The target is the Burkholderiaceae protein required for attachment to host cells, or possibly one domain of it.

Target sequence: MVEVTWLVVADGGRARVFRMPGLTLDLQEVEVLVNDEYTGTVLTEKDREKFAKRVATYLDEGRLHQLYNRLRLAMESKFLGMVRSNLSEEARRMIFEQISEDLLPLSTQEIQARLRK

Starting minibinder sequence: MRSRLLRALLRFRDDPSPRTAAEVKALARSDEGRAFLKRRLGKKNYKRVMRFLAKGDAEGLAAFLARVFGFSDENRERARRALREVLREEARQ

Structure prediction before any mutation:
Amino acid sequence: MVEVTWLVVADGGRARVFRMPGLTLDLQEVEVLVNDEYTGTVLTEKDREKFAKRVATYLDEGRLHQLYNRLRLAMESKFLGMVRSNLSEEARRMIFEQISEDLLPLSTQEIQARLRK
Amino acid sequence: MRSRLLRALLRFRDDPSPRTAAEVKALARSDEGRAFLKRRLGKKNYKRVMRFLAKGDAEGLAAFLARVFGFSDENRERARRALREVLREEARQ
Repeated sequence: MVEVTWLVVADGGRARVFRMPGLTLDLQEVEVLVNDEYTGTVLTEKDREKFAKRVATYLDEGRLHQLYNRLRLAMESKFLGMVRSNLSEEARRMIFEQISEDLLPLSTQEIQARLRK
Repeated sequence: MRSRLLRALLRFRDDPSPRTAAEVKALARSDEGRAFLKRRLGKKNYKRVMRFLAKGDAEGLAAFLARVFGFSDENRERARRALREVLREEARQ
């Protein structure tokens, strides 16, 4: 089986999804999701929960279509918990690494460097 | 695969210029680009982007794209200037 990893870098307002081929860690940005309430105002907890469900649904659909078989999540711990709790068990089993940190301020190259160590 | 608009947005993020800005503008108005924006940004943000385009609001559009796609500090300013030019030129034509 060919390993295809998705990396999700997110907070309550937006998510960036990358495809990571093999050991090279060259990130290909393949998707962006934005919270509907992301208007420059403060997001409520309910807004963040709705977005976590949307992110989880997107990841569940990707698994069902076999677009990835390994999942890496990078987001602060509270939002990470919301996303995990809304994932199907099958998608949750694909998670091989969780990074409890908001990496959204980083460029793609900075994220790549961080994942190499 | 990746949509044409996403590829254009990433090129604009990484090399903001009137040419890459014009490509984003054109693809955002296409049927495929509108579908991408609706599906990925949601209905409210789609309408916001389309309103920025319709009103020629270069500052609003640049700020939104920079925040969503993670533009570098240097490229945020370049993106603003490029969108000002591209949206102003269309208004003159």

All structures and binding changes described here are computed predictions, not laboratory measurements.

## Mutant 1: R2H and N45Y

The binder's Arg2, in a loop, hydrogen-bonds to the backbone of target Glu29 and rests against Val30. Its Asn45, in helix 4, hydrogen-bonds to the backbone of target Asn35.

Together, these replacements decrease the binder's predicted affinity, so the starting design remains the parent sequence, the best so far and the basis for the next mutant. No reliable binding position emerges. Lost hydrogen bonds may be responsible, but neither replacement can be singled out.

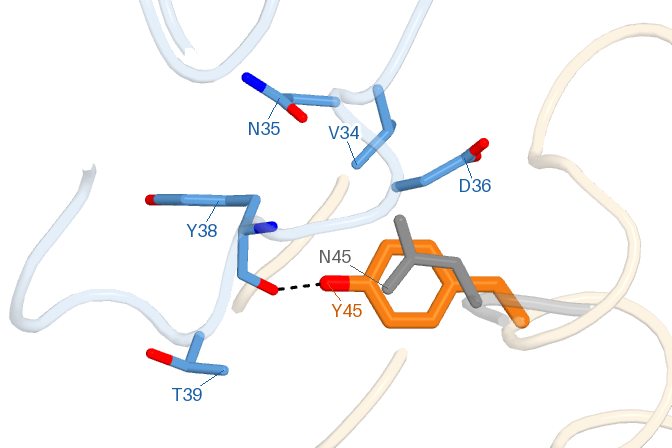
N45Y, with the old side chain in gray, the new one in orange, and target residues including Asn35, Asp36 and Tyr38 in blue. These views use one predicted model apiece and draw its polar contacts as dashes; some don't hold up in repeat predictions, and the text doesn't count them.

## Mutant 2: K44H

Lys44, in binder helix 4, lies against target Asp36 and Glu37 and forms a salt bridge with the latter.

Note that K44H leaves predicted affinity about as it is, and the parent sequence stays. His44 only grazes target Asp36, and binder Arg48 loses contact with target Thr39. The salt bridge appears dispensable here.

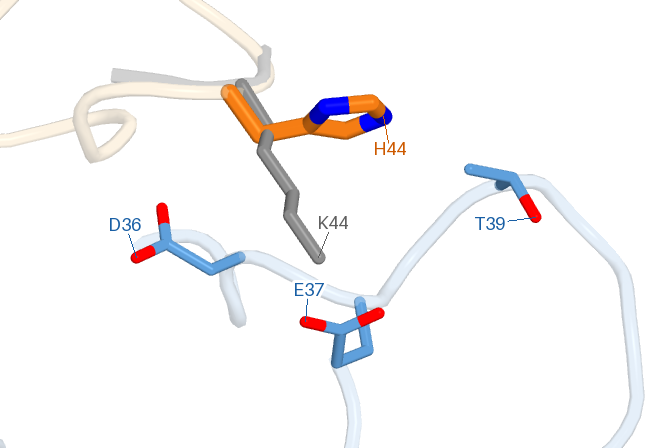
K44H beside target Asp36, Glu37 and Thr39.

## Mutant 3: R13I

Arg13, in binder helix 1, forms a salt bridge with target Glu29 but also sits near the like charge of target Arg16.

The R13I variant is predicted to bind worse and is dropped. It cannot be placed on the target with confidence. Isoleucine removes both the attraction and the repulsion, so the attraction probably matters more.

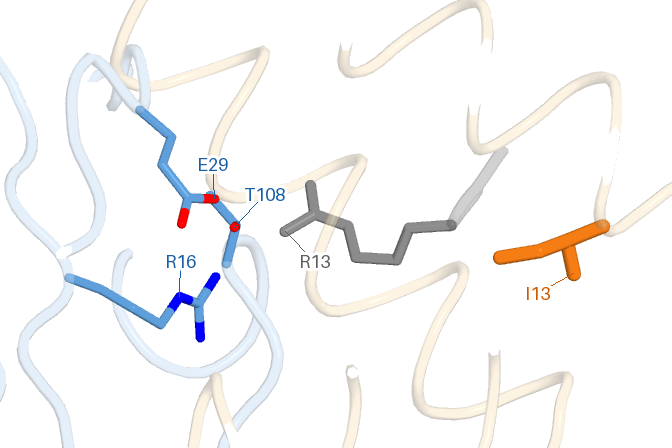
R13I laid onto the parent's pose, with target Arg16, Glu29 and Thr108.

## Mutant 4: R40Y and R67M

Arg40, in binder helix 3, lies against target Glu31 in a salt bridge, while its backbone hydrogen-bonds to target Val34 and Arg54. Arg67, in binder helix 5, touches and hydrogen-bonds to target Tyr38, and its backbone bonds to target Arg14.

The takeaway for this pair is that predicted binding deteriorates, and the parent sequence is kept. The bound arrangement is uncertain, leaving it unclear which replacement does the harm.

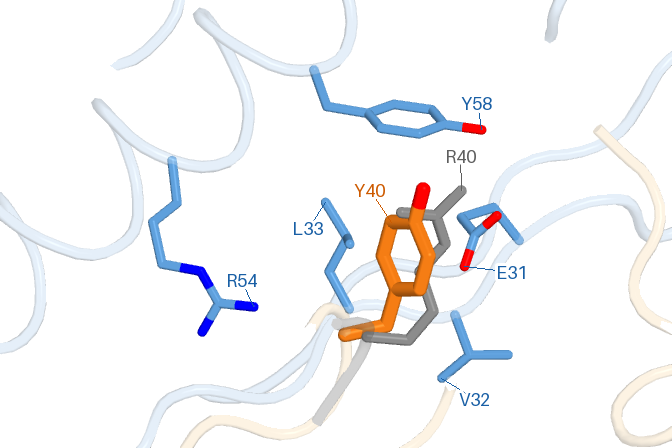
R40Y with target residues including Glu31, Arg54 and Tyr58.

## Mutant 5: F36Y and R67W

Phe36, in binder helix 3, only brushes target Glu31 and Val32. Binder Arg67 meets target Tyr38 and Arg14 as before.

The pair strengthens predicted binding and enters the parent sequence. Tyr36 leans on target Glu31 and hydrogen-bonds to it. Trp67 keeps the backbone bond and spreads across target Gly13, Arg14, Val34 and Tyr38. Binder Val68 also reaches target Val32, while binder Lys44 loses its close fit against Glu37. Both the added hydroxyl and the broad indole ring plausibly help, though their effects cannot be separated.

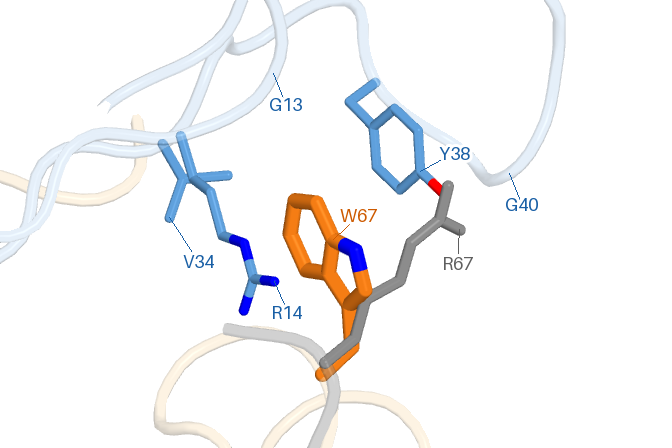
R67W with target residues including Gly13, Arg14, Val34 and Tyr38.

## Mutant 6: K44A

Binder Lys44 now rests on target Asp36, bonds to it through the backbone, and retains the salt bridge with Glu37.

The modelled interface after K44A is plausibly less stable, so lysine stays. Ala44 scarcely reaches Asp36, and binder Lys43 loses its backbone bond to that residue. Histidine gives up the salt bridge without a clear cost in the earlier parent, so alanine's problem may be too little bulk to keep this segment seated.

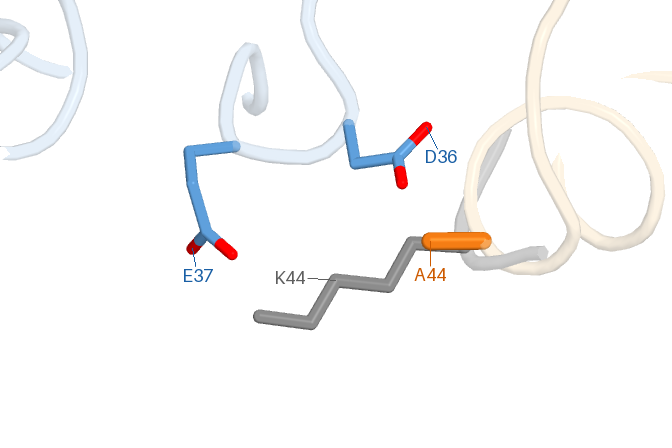
K44A beside target Asp36 and Glu37.

## Mutant 7: R40P

Binder Arg40 lies along target Glu31 and Tyr58, with its salt bridge and backbone bonds intact.

Within the binder, the R40P change does not appreciably alter predicted affinity, and it is not adopted. Pro40 touches target Val32 and preserves the backbone bonds to Val34 and Arg54. Proline can still accept hydrogen bonds at its carbonyl, and this position seems to work mainly through its backbone.

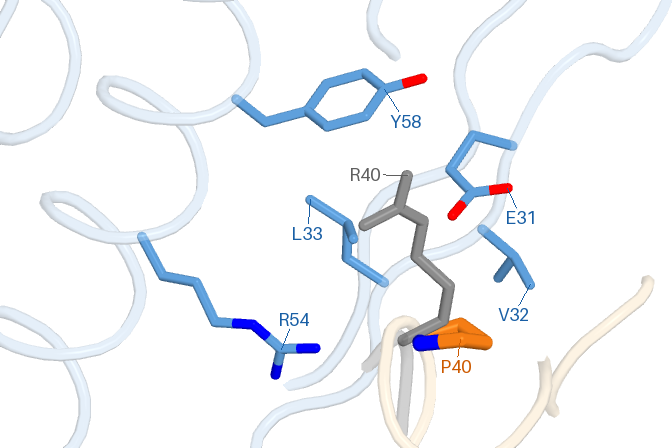
R40P with target Glu31, Val32, Leu33, Arg54 and Tyr58.

## Mutant 8: R40I

The same binder arginine, the partner of target Glu31 and Tyr58, now gives way to a branched hydrophobic residue.

Note that R40I also leaves expected affinity about where it is, and the parent sequence stands. Ile40 contacts target Val32 and keeps the backbone bonds, while binder Arg39 takes up a salt bridge with target Glu31. This supports the inference that the backbone matters more than the charge at position 40.

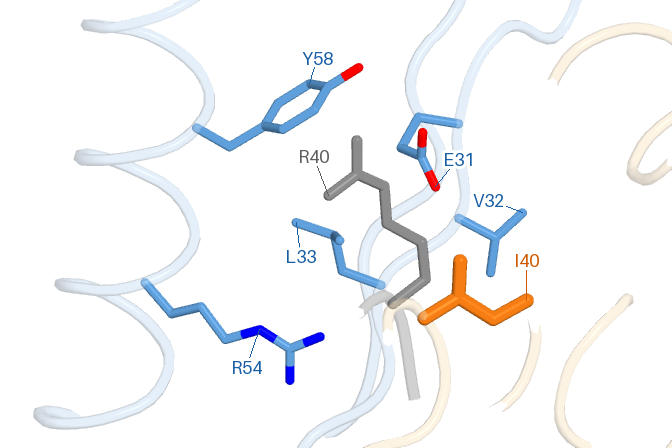
R40I with target Glu31, Val32, Leu33, Arg54 and Tyr58.

## Mutant 9: L6R and N45G

Leu6, in binder helix 1, sits against target Val30. Binder Asn45 hydrogen-bonds with target Asn35 and Asp36.

This variant binds worse in the prediction and is set aside, with no dependable placement on the target. Arginine brings charge to a hydrophobic contact, and glycine removes a bonding side chain and tends to loosen helices. Either could explain the loss.

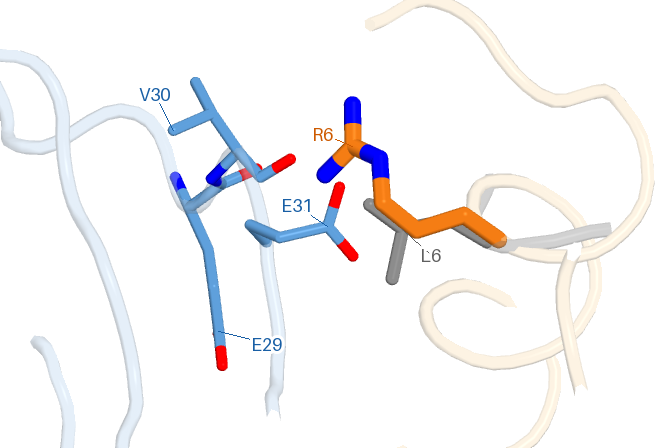
L6R laid onto the parent's pose, with target Glu29, Val30 and Glu31.

## Mutant 10: R39F and K43Q

The binder's Arg39, in helix 3, and Lys43, in helix 4, make backbone hydrogen bonds to target Arg54 and Asp36, respectively.

The takeaway here is that computed binding deteriorates, so neither replacement is kept. Phe39 and Gln43 preserve those bonds, and the contacts do not explain the result. Removing positive charge near an acidic stretch of the target is one possible cause.

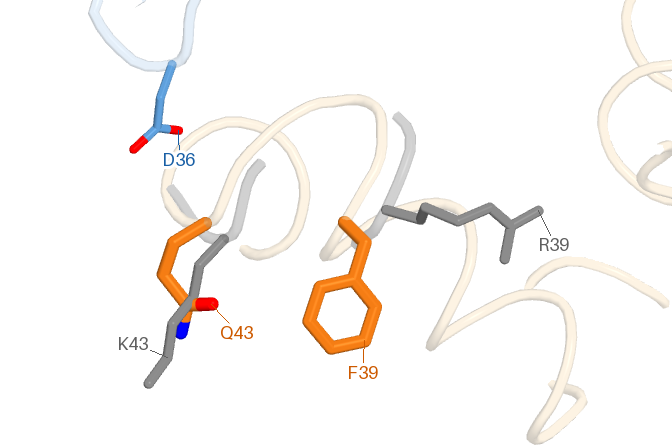
R39F and K43Q with target Asp36.

## Mutant 11: W67A and V68R

In binder helix 5, Trp67 covers target Gly13, Arg14, Val34 and Tyr38. Its neighbor Val68 touches target Val32 and Val34, and both make backbone bonds to Arg14.

The pair greatly weakens predicted binding and is discarded. No trustworthy complex emerges. Stripping away the large ring while putting a charge beside the target's valines probably disrupts a hydrophobic patch.

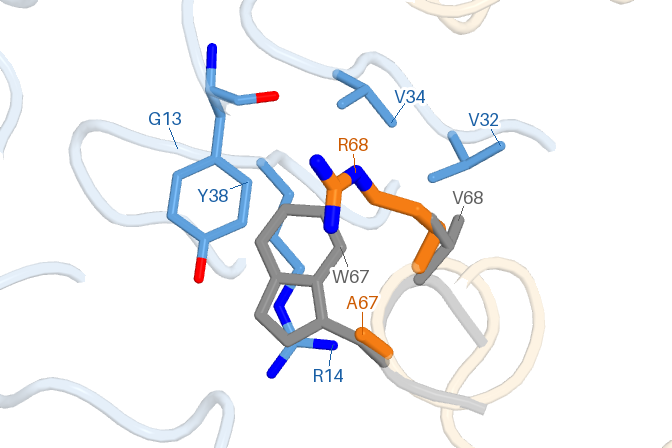
W67A and V68R laid onto the parent's pose, with target Gly13, Arg14, Val32, Val34 and Tyr38.

## Mutant 12: V68E

Here binder Val68, which sits against target Val32 and Val34, is replaced alone.

After V68E, the interface is predicted to be far less stable, and valine stays. The binder again has no reliable placement. Burying a carboxylate against valines means shedding water with little in return, which suggests that this position needs a nonpolar side chain.

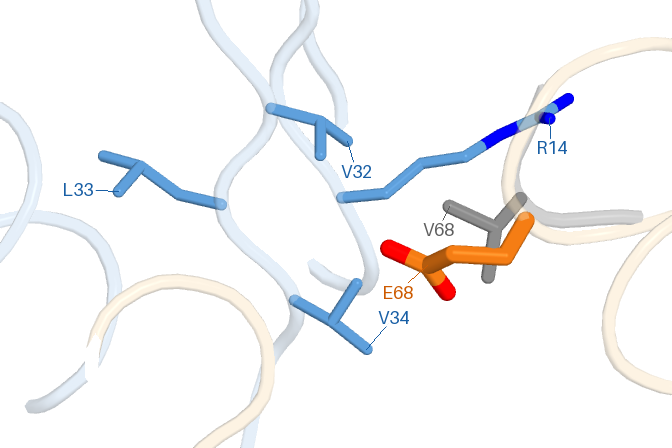
V68E laid onto the parent's pose, with target Arg14, Val32, Leu33 and Val34.

## Mutant 13: L9M and F52M

Leu9 lies in binder helix 1 and Phe52 in helix 4. Neither touches the target consistently.

Within the binder, these changes greatly increase predicted affinity, and both join the parent sequence. Neither methionine makes lasting contact with the target, so the contacts offer no explanation. Flexible side chains might let the binder's helices settle more favorably, but that is conjecture, and either replacement could be responsible.

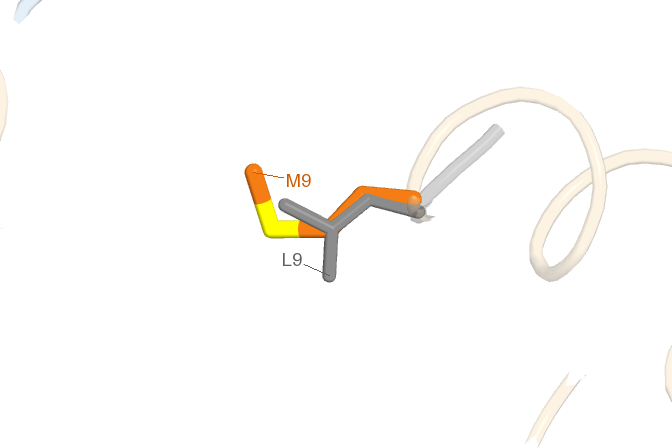
L9M, with no target residue near enough to be drawn.

## Mutant 14: R13L

Binder Arg13 still pairs with target Glu29, close to the positive charge of target Arg16.

Note that R13L sharply weakens predicted affinity, so arginine is retained. The mutant's position on the target is uncertain. As with isoleucine, a hydrophobic side chain cannot pair with Glu29, which points again to the value of that salt bridge.

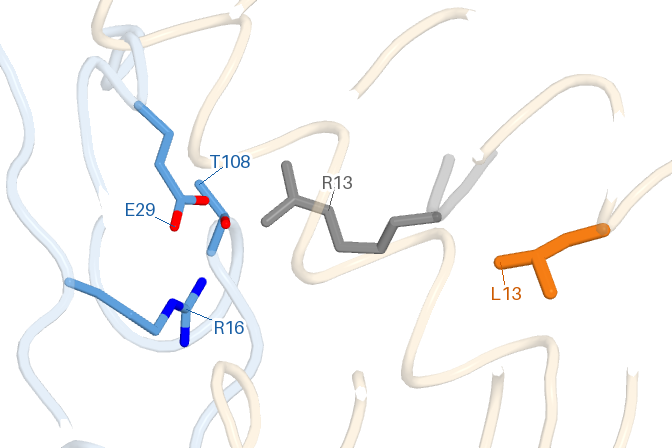
R13L laid onto the parent's pose, with target Arg16, Glu29 and Thr108.

## Mutant 15: L41F

Leu41, in binder helix 3, rests against target Val34.

The L41F variant is predicted to bind far better and becomes the parent sequence. Phe41 spans target Val32 and Val34. Elsewhere, binder Phe64 gains contact with target Tyr38 and binder Lys44 settles against target Glu37, while binder Val68 leaves Val32. The larger ring likely fills the space over this hydrophobic strand more completely.

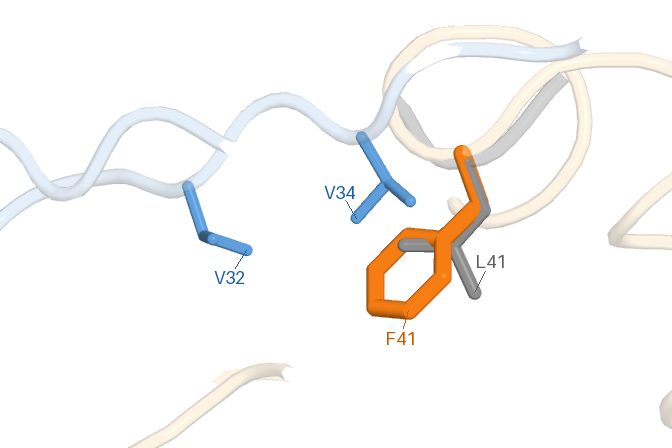
L41F with target Val32 and Val34.

## Mutant 16: F41K

Binder Phe41, which covers target Val32 and Val34, is exchanged for a flexible, charged residue.

The interface after F41K is expected to be much less stable, and phenylalanine stays. Lys41 forms a salt bridge with target Glu31, bonds to the backbone of Val32 and touches Val34. Binder Leu6 gains contact with target Glu31, and binder Val68 with target Arg14 and Val32, but binder Phe64 loses target Tyr38. The added polar bonds apparently cannot repay the loss of hydrophobic burial.

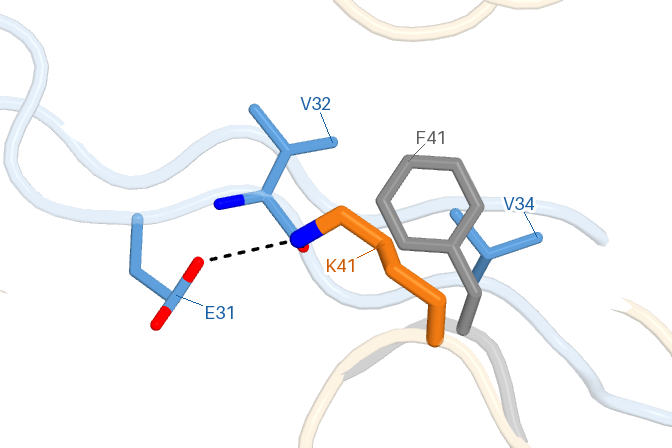
F41K with target Glu31, Val32 and Val34.

## What this target wants from a binder

The best design is mutant 15, which carries L9M, F36Y, L41F, F52M and R67W. Its interface is modelled with confidence, and it is predicted to bind far better than the starting design.

Final sequence: MRSRLLRAMLRFRDDPSPRTAAEVKALARSDEGRAYLKRRFGKKNYKRVMRMLAKGDAEGLAAFLAWVFGFSDENRERARRALREVLREEARQ

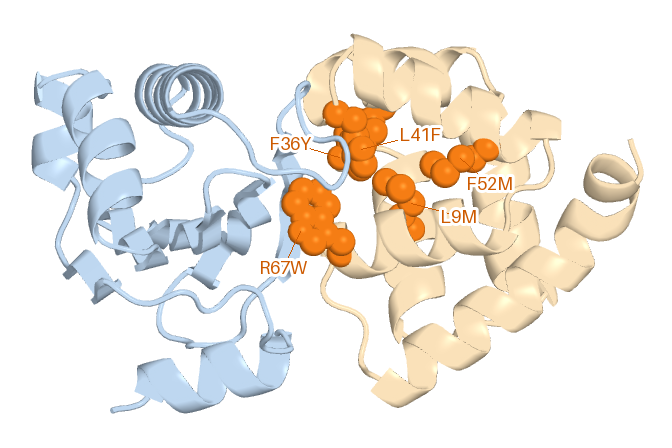
The final complex, with the target in pale blue, the binder in pale orange, and side chains that differ from the start as orange spheres.

The predictions favor hydrophobic cover for target Val32, Val34 and Tyr38. In the binder, this means an aromatic ring at position 41 and a nonpolar residue at 68, accompanied by Phe64, Trp67 and Phe69. Around that patch, they favor binder Arg13 opposite target Glu29, and a residue larger than alanine at binder position 44. Binder Tyr36, which hydrogen-bonds to target Glu31, is supported only jointly with Trp67, just as Met9 and Met52 are supported only as a pair.

Binder position 40 tolerates arginine, proline or isoleucine, all of which keep its backbone bonds. The predictions argue against charge at positions 41 and 68, an aliphatic residue at 13 and alanine at 44. Less certainly, they also discourage removing the ring at 67 or the positive charges at 39 and 43.